# Fitting an antibody to the acidic strand of a TusA family protein

How can an antibody grip a strand crowded with acidic side chains when an arginine sits right beside them? Charges that suit one residue may repel its neighbor, while backbone hydrogen bonds demand a close approach. This is the problem posed by a TusA family sulfurtransferase from Halocatena marina. All structures and binding effects here are model predictions, and experiments might show otherwise.

Target sequence: MTTHKTAEVLDTTGQNCPMPVVKTKQTIDQLEEGAILEVLATDPGSMSDLAGWAAATSDVELIEQDERSEIFTHYVRKTDS

Starting antibody Fv: VH: QVQLVQSGAEVKKPGSSVKVSCKASGGSISRLLISWVRQAPGQGLEWMGWIDPSRGAENYAQKFQGRVIITADESSNTAYMELNSLKSEDTAVYYCAKGAVTWSGRYEDILSFYLDIWGQGTMVTVSS VL: DIVLTQTPLSLPVSLGDQASISCRSSQSLVDSNGRTFLHWYLQKPGQSPKLLIYKVSNRDSGVPDRFSGSGSGTDFTLKISRVEAEDLGVYFCSQTSQGNTLTFGAGTKLELK

Computed backbone of the complex, before any changes:
């Protein structure tokens, strides 16, 4: 259970890089400013990929990343540019 | 599923050192945050420190700073805890445990962790 | 340093009773983003501790729904709605609200009357 109120949960479990980033970008583009997207992944490469993508992207913020068992959870906020 | 198996019980004399091993299976130790926790007979739990092998980082509880060394060997998939200058009050069961971690959004800082998988414990007895 | 005070230290029960265990922190465990990193562990007799509840109220995989965690700020509670024999042991709360370190409460022993 997360402490963030999220607008949507995006399930990318079972998918390898770069698909978690690709789907996150597609989904967050459809969300309103301030919305938080919860992204589920099983590929450990998603940790560095989403961090790098968010750092290079002006209208998103990666708030936190949870690593528990074999599930990685990424919380991405849509920000203004 | 990650499992943690520890080395066997040890009897040590005051002033000596002990090195307890914690072998991981079902996952690479390089992807784990490994903590060490001890429990003296009839007492509660006391966190000693952790190692993050992937980042080459470690952190120790203030009480143990300077006496404990936590290391990891990726080739054997094993973490170690070495406690120096043993005293009788160091008699305890020593556990290793894997952390579940919440990272800052830059995947650089640990915001929090909790211990979701534990080893079976290693009894260390310090007596003359 | 953050101190966690558990009450009671010993809780005698009969099977089927409701049980309530308190964990009180010397300072607020809520971070600047509203997150609270308070966790619970159960150590059954002769066993290693096991994770029970993480982040105040989230049950670990396989933990029965008769266990519930609640609280905020400095005051946290673990409840067991109907105690079973497998629930006996020592319960520890812990916190990691300053990120890099972990502290435990002294424990509460759940035992038969």
């Amino acid at each position: 259970m997360t402490t963030h109120k999220t607008a949507e949960v995006l399930d990318t479990t079972g998918q390898n890089c770069p698909m978690p980033v690709v789907k996150t970008k597609q989904t967050i583009d459809q969300l309103e400013e301030g919305a938080i997207l919860e992204v589920l992944a099983t590929d450990p490469g998603s940790m560095s990929d989403l961090a790098g993508w968010a750092a290079a992207t002006s209208d998103v913020e990666l708030i936190e990343q949870d690593e528990r068992s074999e599930i990685f959870t990424h919380y991405v906020r849509k920000t203004d540019s | 599923q990650v499992q943690l198996v520890q080395s066997g019980a040890e009897v040590k004399k005051p002033g000596s050192s002990v090195k307890v091993s914690c072998k991981a299976s079902g996952g690479s130790i390089s992807r784990l945050l490994i903590s060490w926790v001890r429990q003296a007979p009839g007492q509660g739990l006391e966190w000693m420190g952790w190692i993050d092998p992937s980042r080459g980082a470690e952190n120790y509880a203030q009480k143990f700073q300077g006496r404990v060394i936590i290391t990891a060997d990726e080739s054997s998939n094993t973490a170690y805890m070495e406690l120096n200058s043993l005293k009788s009050e160091d008699t305890a069961v020593y556990y290793c445990a894997k952390g579940a971690v919440t990272w800052s959004g830059r995947y650089e800082d640990i915001l929090s962790f909790y211990l979701d998988i534990w080893g079976q414990g290693t009894m260390v007895t310090v007596s003359s | 340093d953050i101190v966690l005070t558990q009450t009671p230290l010993s809780l005698p029960v009969s099977l089927g009773d409701q049980a309530s265990i308190s964990c009180r922190s010397s300072q607020s465990l809520v971070d600047s983003n509203g997150r609270t990193f308070l966790h619970w562990y159960l150590q059954k007799p002769g066993q290693s501790p096991k994770l029970l509840i993480y982040k105040v109220s989230n049950r670990d995989s396989g933990v029965p729904d008769r266990f519930s965690g609640s609280g905020s700020g400095t005051d946290f509670t673990l409840k067991i709605s109907r105690v079973e024999a497998e629930d006996l042991g020592v319960y520890f709360c812990s916190q990691t609200s300053q990120g890099n370190t972990l502290t435990f409460g002294a424990g509460t022993k759940l035992e038969l009357k």

Numbering runs sequentially along each chain, not by an antibody convention. Antibody residues carry VH or VL, and all others belong to the target.

At the start, CDR-H3 lies along the strand from Glu64 to Arg68 and reaches Met47 on a nearby helix. The VL loops add salt bridges to Glu64, Asp66 and Arg68. Each mutant is made from, and compared with, the best design so far.

## 1. What do VH Val101→Ser and VL Asp60→Ala do together?

VH Val101 in CDR-H3 forms a backbone hydrogen bond with Glu67, and VL Asp60 in CDR-L2 forms a salt bridge with Arg68. The pair is predicted to diminish binding and is dropped. The mutant has no reliably modelled position on the target. Losing the salt bridge or loosening the loop could be responsible.

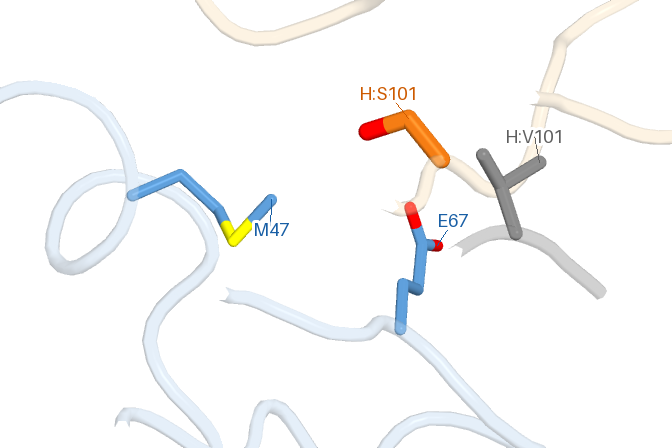
VH Val101→Ser near Met47 and Glu67, with the old side chain gray, the new one orange and target residues blue. Here and below, any dashes link polar atoms that lie close in one sampled model; the description keeps to bonds found in a majority of the models.

## 2. How does VH Ala100→Trp fare?

VH Ala100 in CDR-H3 rests against Arg68. With tryptophan, predicted binding is greatly reduced, so alanine stays. The complex cannot be modelled with confidence, perhaps because the indole needs far more room than a methyl group.

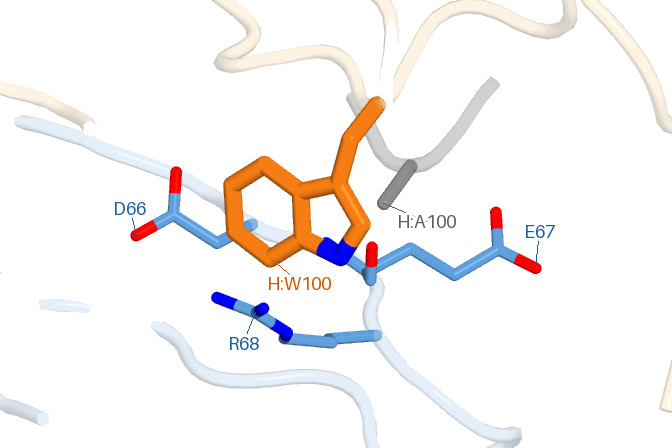
VH Ala100→Trp near Asp66, Glu67 and Arg68.

## 3. What follows from VH Leu32→Phe?

VH Leu32 in CDR-H1 has no consistent contact with the target. The substitution is predicted to boost binding and is carried forward. Phenylalanine makes no consistent contact either, but VH Asp116 now packs against Arg68. The ring may act indirectly, by adjusting how CDR-H3 sits.

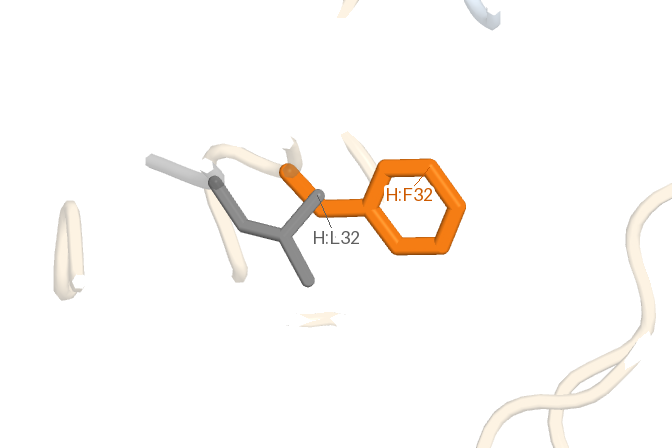
VH Leu32→Phe, with no target residue close enough to draw.

## 4. What happens with VH Trp103→Phe and VH Tyr114→Asp?

Both lie in CDR-H3. VH Trp103 packs against Met47 and hydrogen-bonds to Glu67 and, backbone to backbone, to Gln65. VH Tyr114 only grazes Arg68. Predicted binding is improved, and both substitutions are kept.

Phenylalanine retains the Met47 and Gln65 contacts but loses the bond to Glu67. VH Asp114 forms a salt bridge with Arg68, which gains packing from VL Tyr54 and parts from VH Asp116 and VL Asp60. The new charge pair is a plausible cause, though this mutant cannot separate the two substitutions.

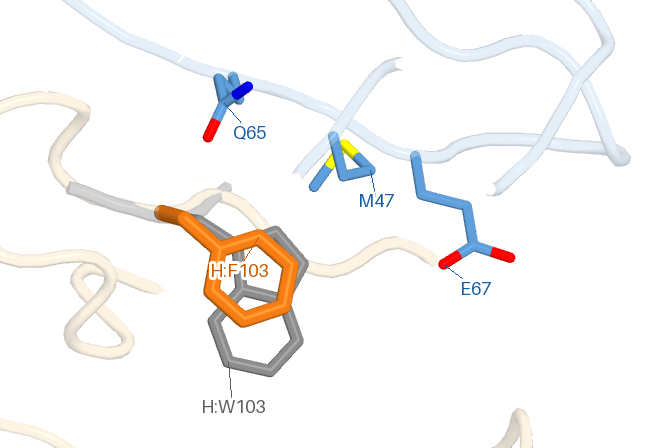
VH Trp103→Phe near Met47, Gln65 and Glu67.

## 5. Does VL Asn58→His matter?

VL Asn58 in CDR-L2 brushes Met1 and Thr2. The substitution is predicted to be neutral and is not kept. Histidine packs against Met1, while VL Lys55 comes near the similarly charged Arg68. These effects may cancel, or contact with the chain's end may be worth little.

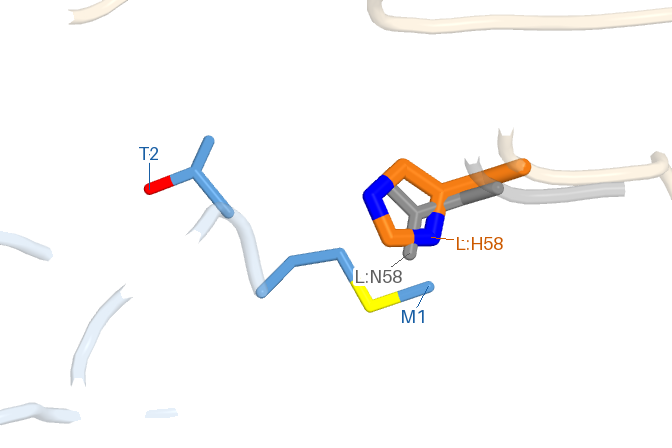
VL Asn58→His near Met1 and Thr2.

## 6. What is the effect of VH Ala100→Tyr?

The methyl group of VH Ala100 still lies against Arg68. Tyrosine is expected to reduce affinity sharply and is discarded. It packs against Glu67 and Arg68, but the backbone hydrogen bond between VH Val101 and Glu67 disappears. As with tryptophan, bulk probably pushes the loop off the strand.

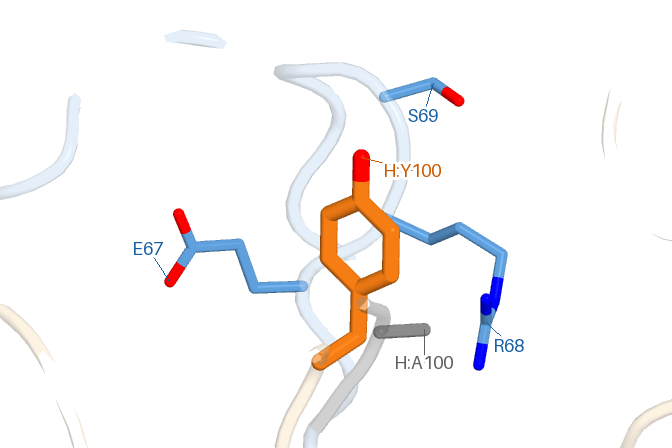
VH Ala100→Tyr near Glu67, Arg68 and Ser69.

## 7. What comes of VL Ser97→Asp and VL Asn100→Gly?

Neither of these CDR-L3 residues has a lasting target contact. Predicted binding is essentially unchanged, and the pair is left behind. The new residues also stay clear of the target, which probably explains the indifference.

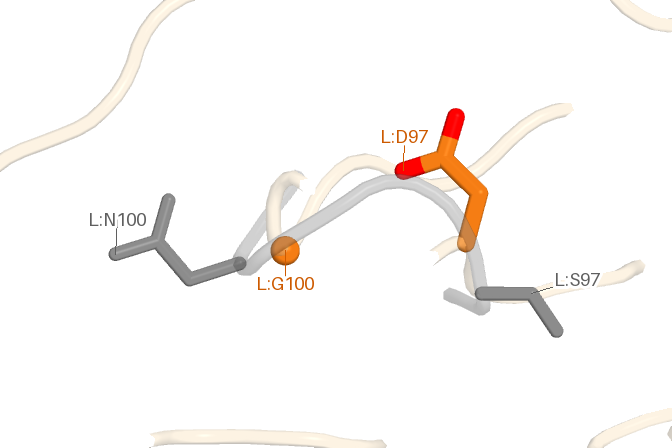
VL Ser97→Asp and VL Asn100→Gly, with no target residue close enough to draw.

## 8. How does VH Ser104→Lys affect the complex?

VH Ser104 in CDR-H3 makes glancing contact with Ile63. Lysine is predicted to be deleterious, so serine remains. The lysine likewise only skims Ile63 and finds no acidic partner, while VH Phe103 gains packing against Gln65. These contacts do not explain the loss.

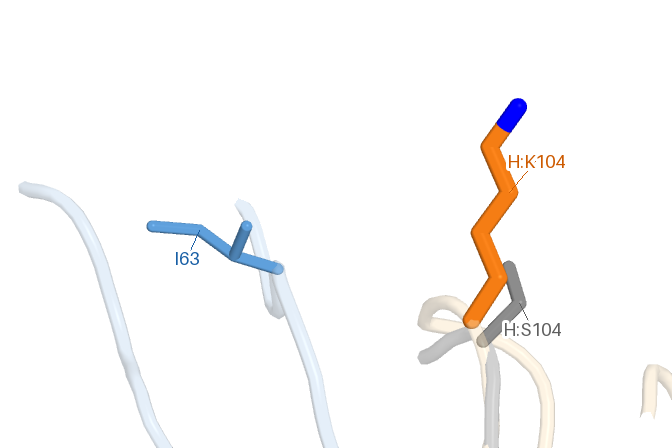
VH Ser104→Lys near Ile63.

## 9. What about VH Thr102→Arg with VH Ser104→Asn?

In CDR-H3, VH Thr102 packs against Glu64 and hydrogen-bonds to Asp66, while VH Ser104 grazes Ile63. Together the substitutions are predicted to diminish binding, and neither is kept.

The arginine packs against Asp66 and forms a salt bridge with it, but leaves Glu64 and approaches Arg68. The asparagine has no stable contact, and VH Asp116 regains its salt bridge with Arg68. Repulsion between the arginines may offset the new pairings, although the asparagine could also contribute.

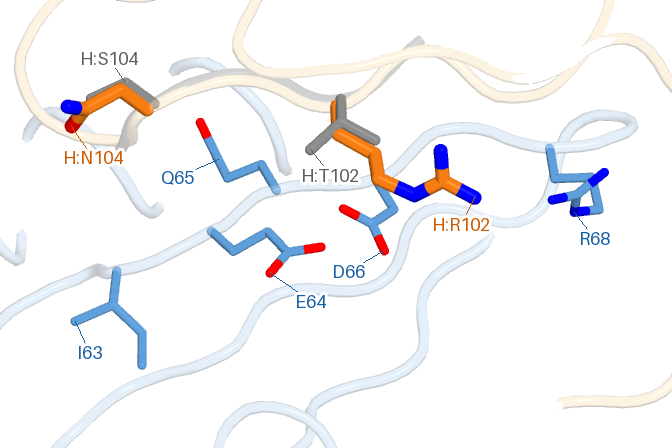
VH Thr102→Arg and VH Ser104→Asn near Ile63, Glu64, Gln65, Asp66 and Arg68.

## 10. How do VH Ala100→Lys and VL Tyr54→Asp fare together?

VH Ala100 and the framework residue VL Tyr54 both pack against Arg68. Predicted binding is greatly reduced, and the pair is dropped.

Lysine touches Asp66 and Arg68, bringing positive charges together, while the aspartate hardly reaches Arg68. VH Asp116 gains a salt bridge with Arg68, and VH Phe103 packs against Gln65. Crowding at VH position 100 would fit the earlier mutants, but repulsion or the lost tyrosine ring may matter too.

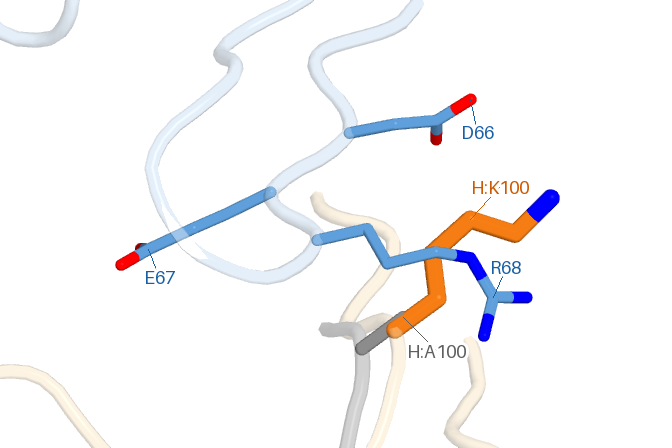
VH Ala100→Lys near Asp66, Glu67 and Arg68.

## 11. What does VH Asp114→Asn do?

VH Asp114 forms a salt bridge with Arg68. Asparagine is predicted to be strongly deleterious, so aspartate stays. The amide is similar in size but uncharged, and it holds no steady contact with the target. This close comparison suggests that the negative charge is what counts here.

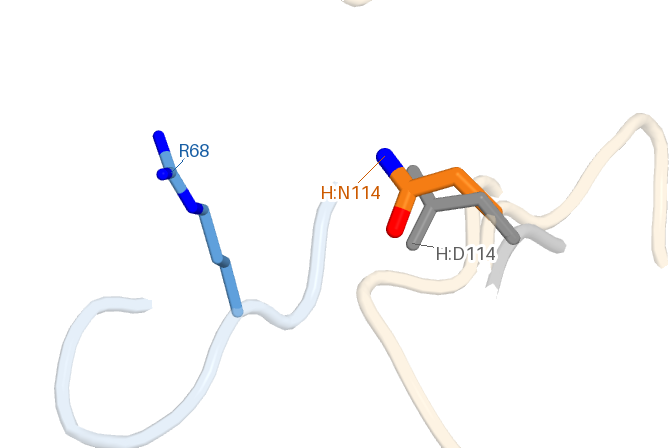
VH Asp114→Asn near Arg68.

## 12. What happens with VH Gly105→Ile?

VH Gly105 in CDR-H3 lightly touches Ala51 and the strand from Leu62 to Gln65. The substitution is expected to reduce affinity markedly and is set aside. Isoleucine packs against Leu62 and Gln65, and VH Thr102 gains packing against Asp66. Despite these contacts, a branched side chain may prevent the close approach or backbone shape that glycine allows.

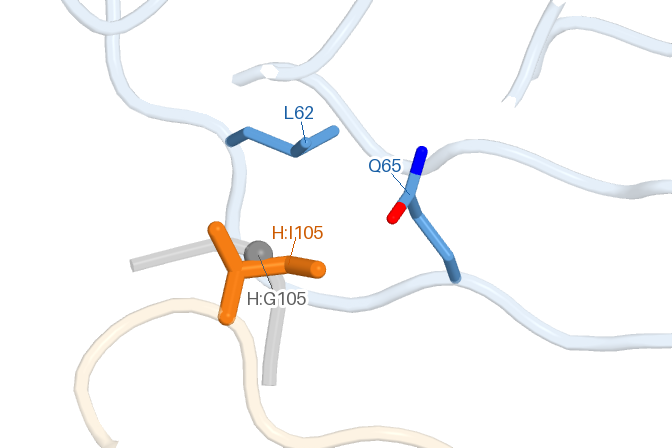
VH Gly105→Ile near Leu62 and Gln65.

## 13. Does VH Asp116→Glu make a difference?

VH Asp116 in CDR-H3 now only brushes Arg68. Glutamate is expected to enhance affinity and joins the best design so far. It hydrogen-bonds to the backbone and side chain of Ser69, in the loop after the strand. The extra methylene probably supplies the necessary reach with the same charge.

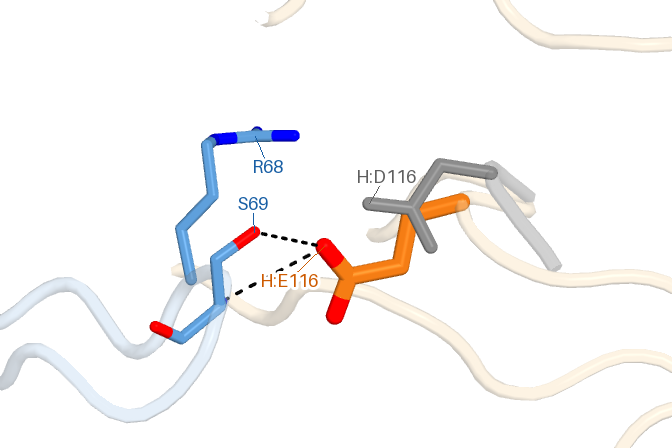
VH Asp116→Glu near Arg68 and Ser69.

## 14. What follows from VH Phe103→Trp and VH Tyr107→Thr?

VH Phe103 packs against Met47 and Gln65 and shares a backbone hydrogen bond with Gln65. VH Tyr107, also in CDR-H3, no longer has a regular target contact. The pair is predicted to be beneficial and is carried forward.

Tryptophan keeps the phenylalanine's contacts and adds packing against Glu67, while threonine stays off the target. VH Lys98 gains a salt bridge with Glu67, and VH Glu116 packs against Arg68, though it also nears the negative Glu67. The larger ring may help organize this area, but the threonine's share is unknown.

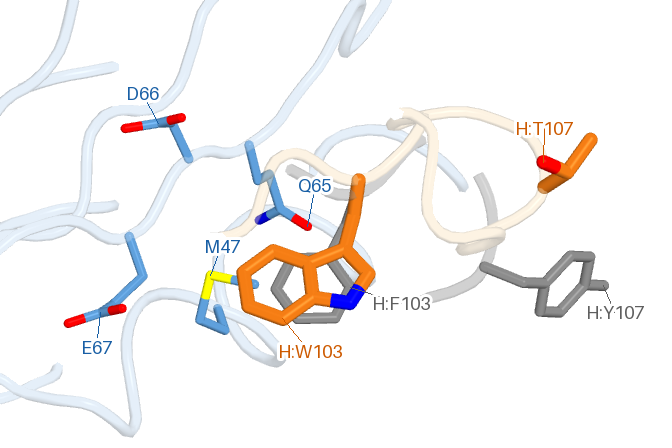
VH Phe103→Trp and VH Tyr107→Thr near Met47, Gln65, Asp66 and Glu67.

## 15. What is the effect of VH Val101→Ile with VH Trp103→Phe?

VH Val101 bonds to the backbone of Glu67. VH Trp103 bonds to that of Gln65 and packs against Met47, Gln65 and Glu67. Predicted binding is reduced, and neither substitution is kept.

The backbone bonds survive, but phenylalanine loses the packing against Gln65. VH Lys98 and VH Glu116 both part from Glu67, while VL Lys55 gains a salt bridge with Glu64. Either substitution might have shifted the loop.

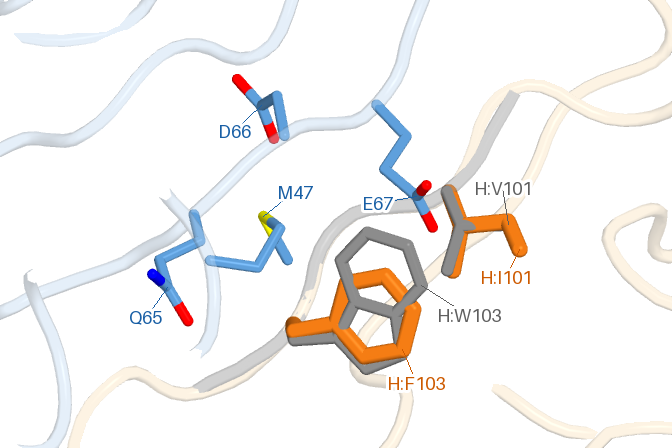
VH Trp103→Phe and VH Val101→Ile near Met47, Gln65, Asp66 and Glu67.

## 16. Do VH Ala57→Glu and VL Gln98→Ser matter?

VH Ala57 in CDR-H2 and VL Gln98 in CDR-L3 have no persistent target contacts. The pair is predicted to be neutral and is not retained. Neither replacement engages the target, so both probably lie outside the interface.

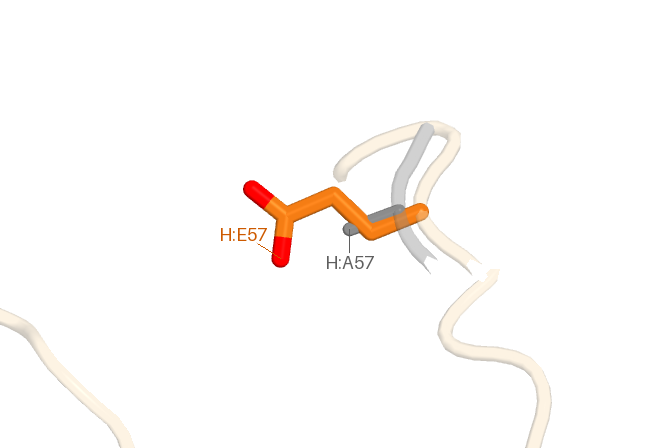
VH Ala57→Glu, with no target residue close enough to draw.

## 17. What comes of VH Arg31→Ser and VL Tyr54→Arg?

VH Arg31 in CDR-H1 packs against Pro44 and forms a salt bridge with Glu70, while VL Tyr54 lies against Arg68. The pair is predicted to diminish binding greatly and is discarded.

Serine gives up the Pro44 and Glu70 contacts and only grazes Glu67. The new arginine packs against Arg68, placing like charges together. VH Lys98, VH Trp103 and VH Glu116 all withdraw from Glu67. Lost attraction and added repulsion could each contribute.

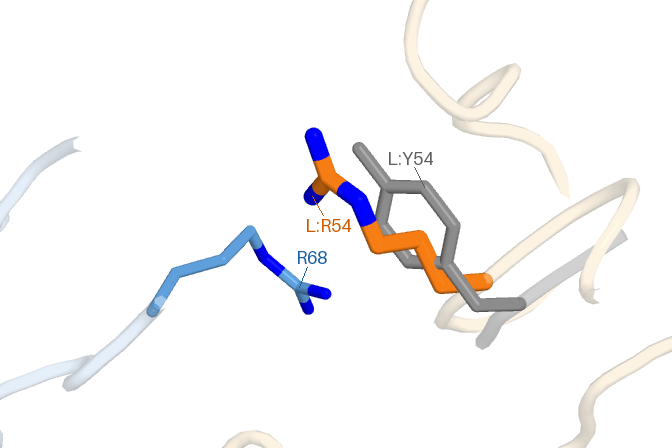
VL Tyr54→Arg near Arg68.

## 18. How does VH Val101→Ile fare alone?

VH Val101 holds the backbone of Glu67. Isoleucine by itself is predicted to be deleterious, so valine stays. The backbone bond persists, but Glu67 loses its salt bridge with VH Lys98, its packing with VH Trp103 and its proximity to VH Glu116. Valine's particular size may help set the local geometry, and isoleucine could account for the loss in mutant 15.

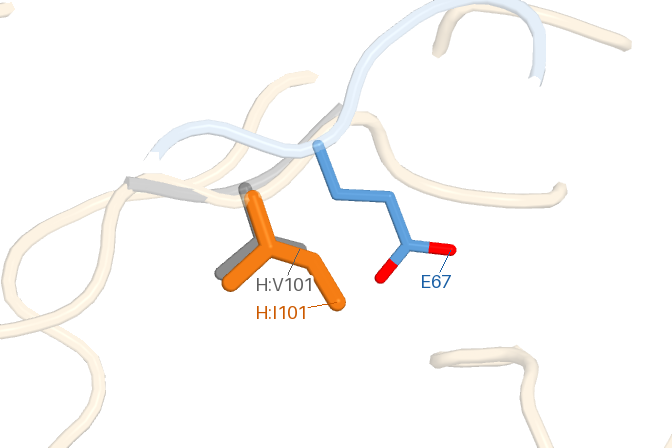
VH Val101→Ile near Glu67.

## The best design and what this target wants

Mutant 14 is the best overall, with a confidently modelled interface and predicted binding greatly improved over the start. It carries VH Leu32→Phe, VH Tyr107→Thr, VH Tyr114→Asp and VH Asp116→Glu, with VH Trp103 restored.

Final antibody Fv: VH: QVQLVQSGAEVKKPGSSVKVSCKASGGSISRFLISWVRQAPGQGLEWMGWIDPSRGAENYAQKFQGRVIITADESSNTAYMELNSLKSEDTAVYYCAKGAVTWSGRTEDILSFDLEIWGQGTMVTVSS VL: DIVLTQTPLSLPVSLGDQASISCRSSQSLVDSNGRTFLHWYLQKPGQSPKLLIYKVSNRDSGVPDRFSGSGSGTDFTLKISRVEAEDLGVYFCSQTSQGNTLTFGAGTKLELK

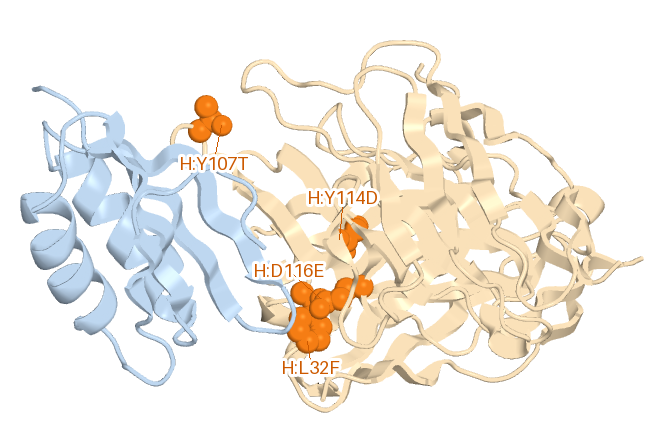
The whole final complex, with the target pale blue, the antibody pale orange and side chains that differ from the start as orange spheres.

The predictions favor a CDR-H3 that follows the strand closely, with backbone hydrogen bonds from VH Val101 to Glu67, VH Trp103 to Gln65 and VH Gly105 to Ile63. They favor alanine at VH 100, valine at VH 101 and glycine at VH 105, with an aromatic ring at VH 103 against Met47. VH Thr102 supplies a small polar partner for Asp66, and phenylalanine at VH 32 appears to help indirectly.

Around this core, the predictions favor precisely placed charges. Arg68 takes a carboxylate from VH Asp114 and packing from VL Tyr54, while Ser69 suits the reach of VH Glu116. In the final model, Glu64 pairs with VL Arg35, Asp66 with VL Lys55, Glu67 with VH Lys98 and Glu70 with VH Arg31, although none of these basic residues is tested alone.

The predictions argue against larger side chains at VH 100, 101, 104 and 105, and against neutralizing VH Asp114. New positive charges beside Arg68 also look unfavorable, though they appear only in paired substitutions. On this strand, an added contact seems worthwhile only if it leaves the close backbone fit and charge pairing intact.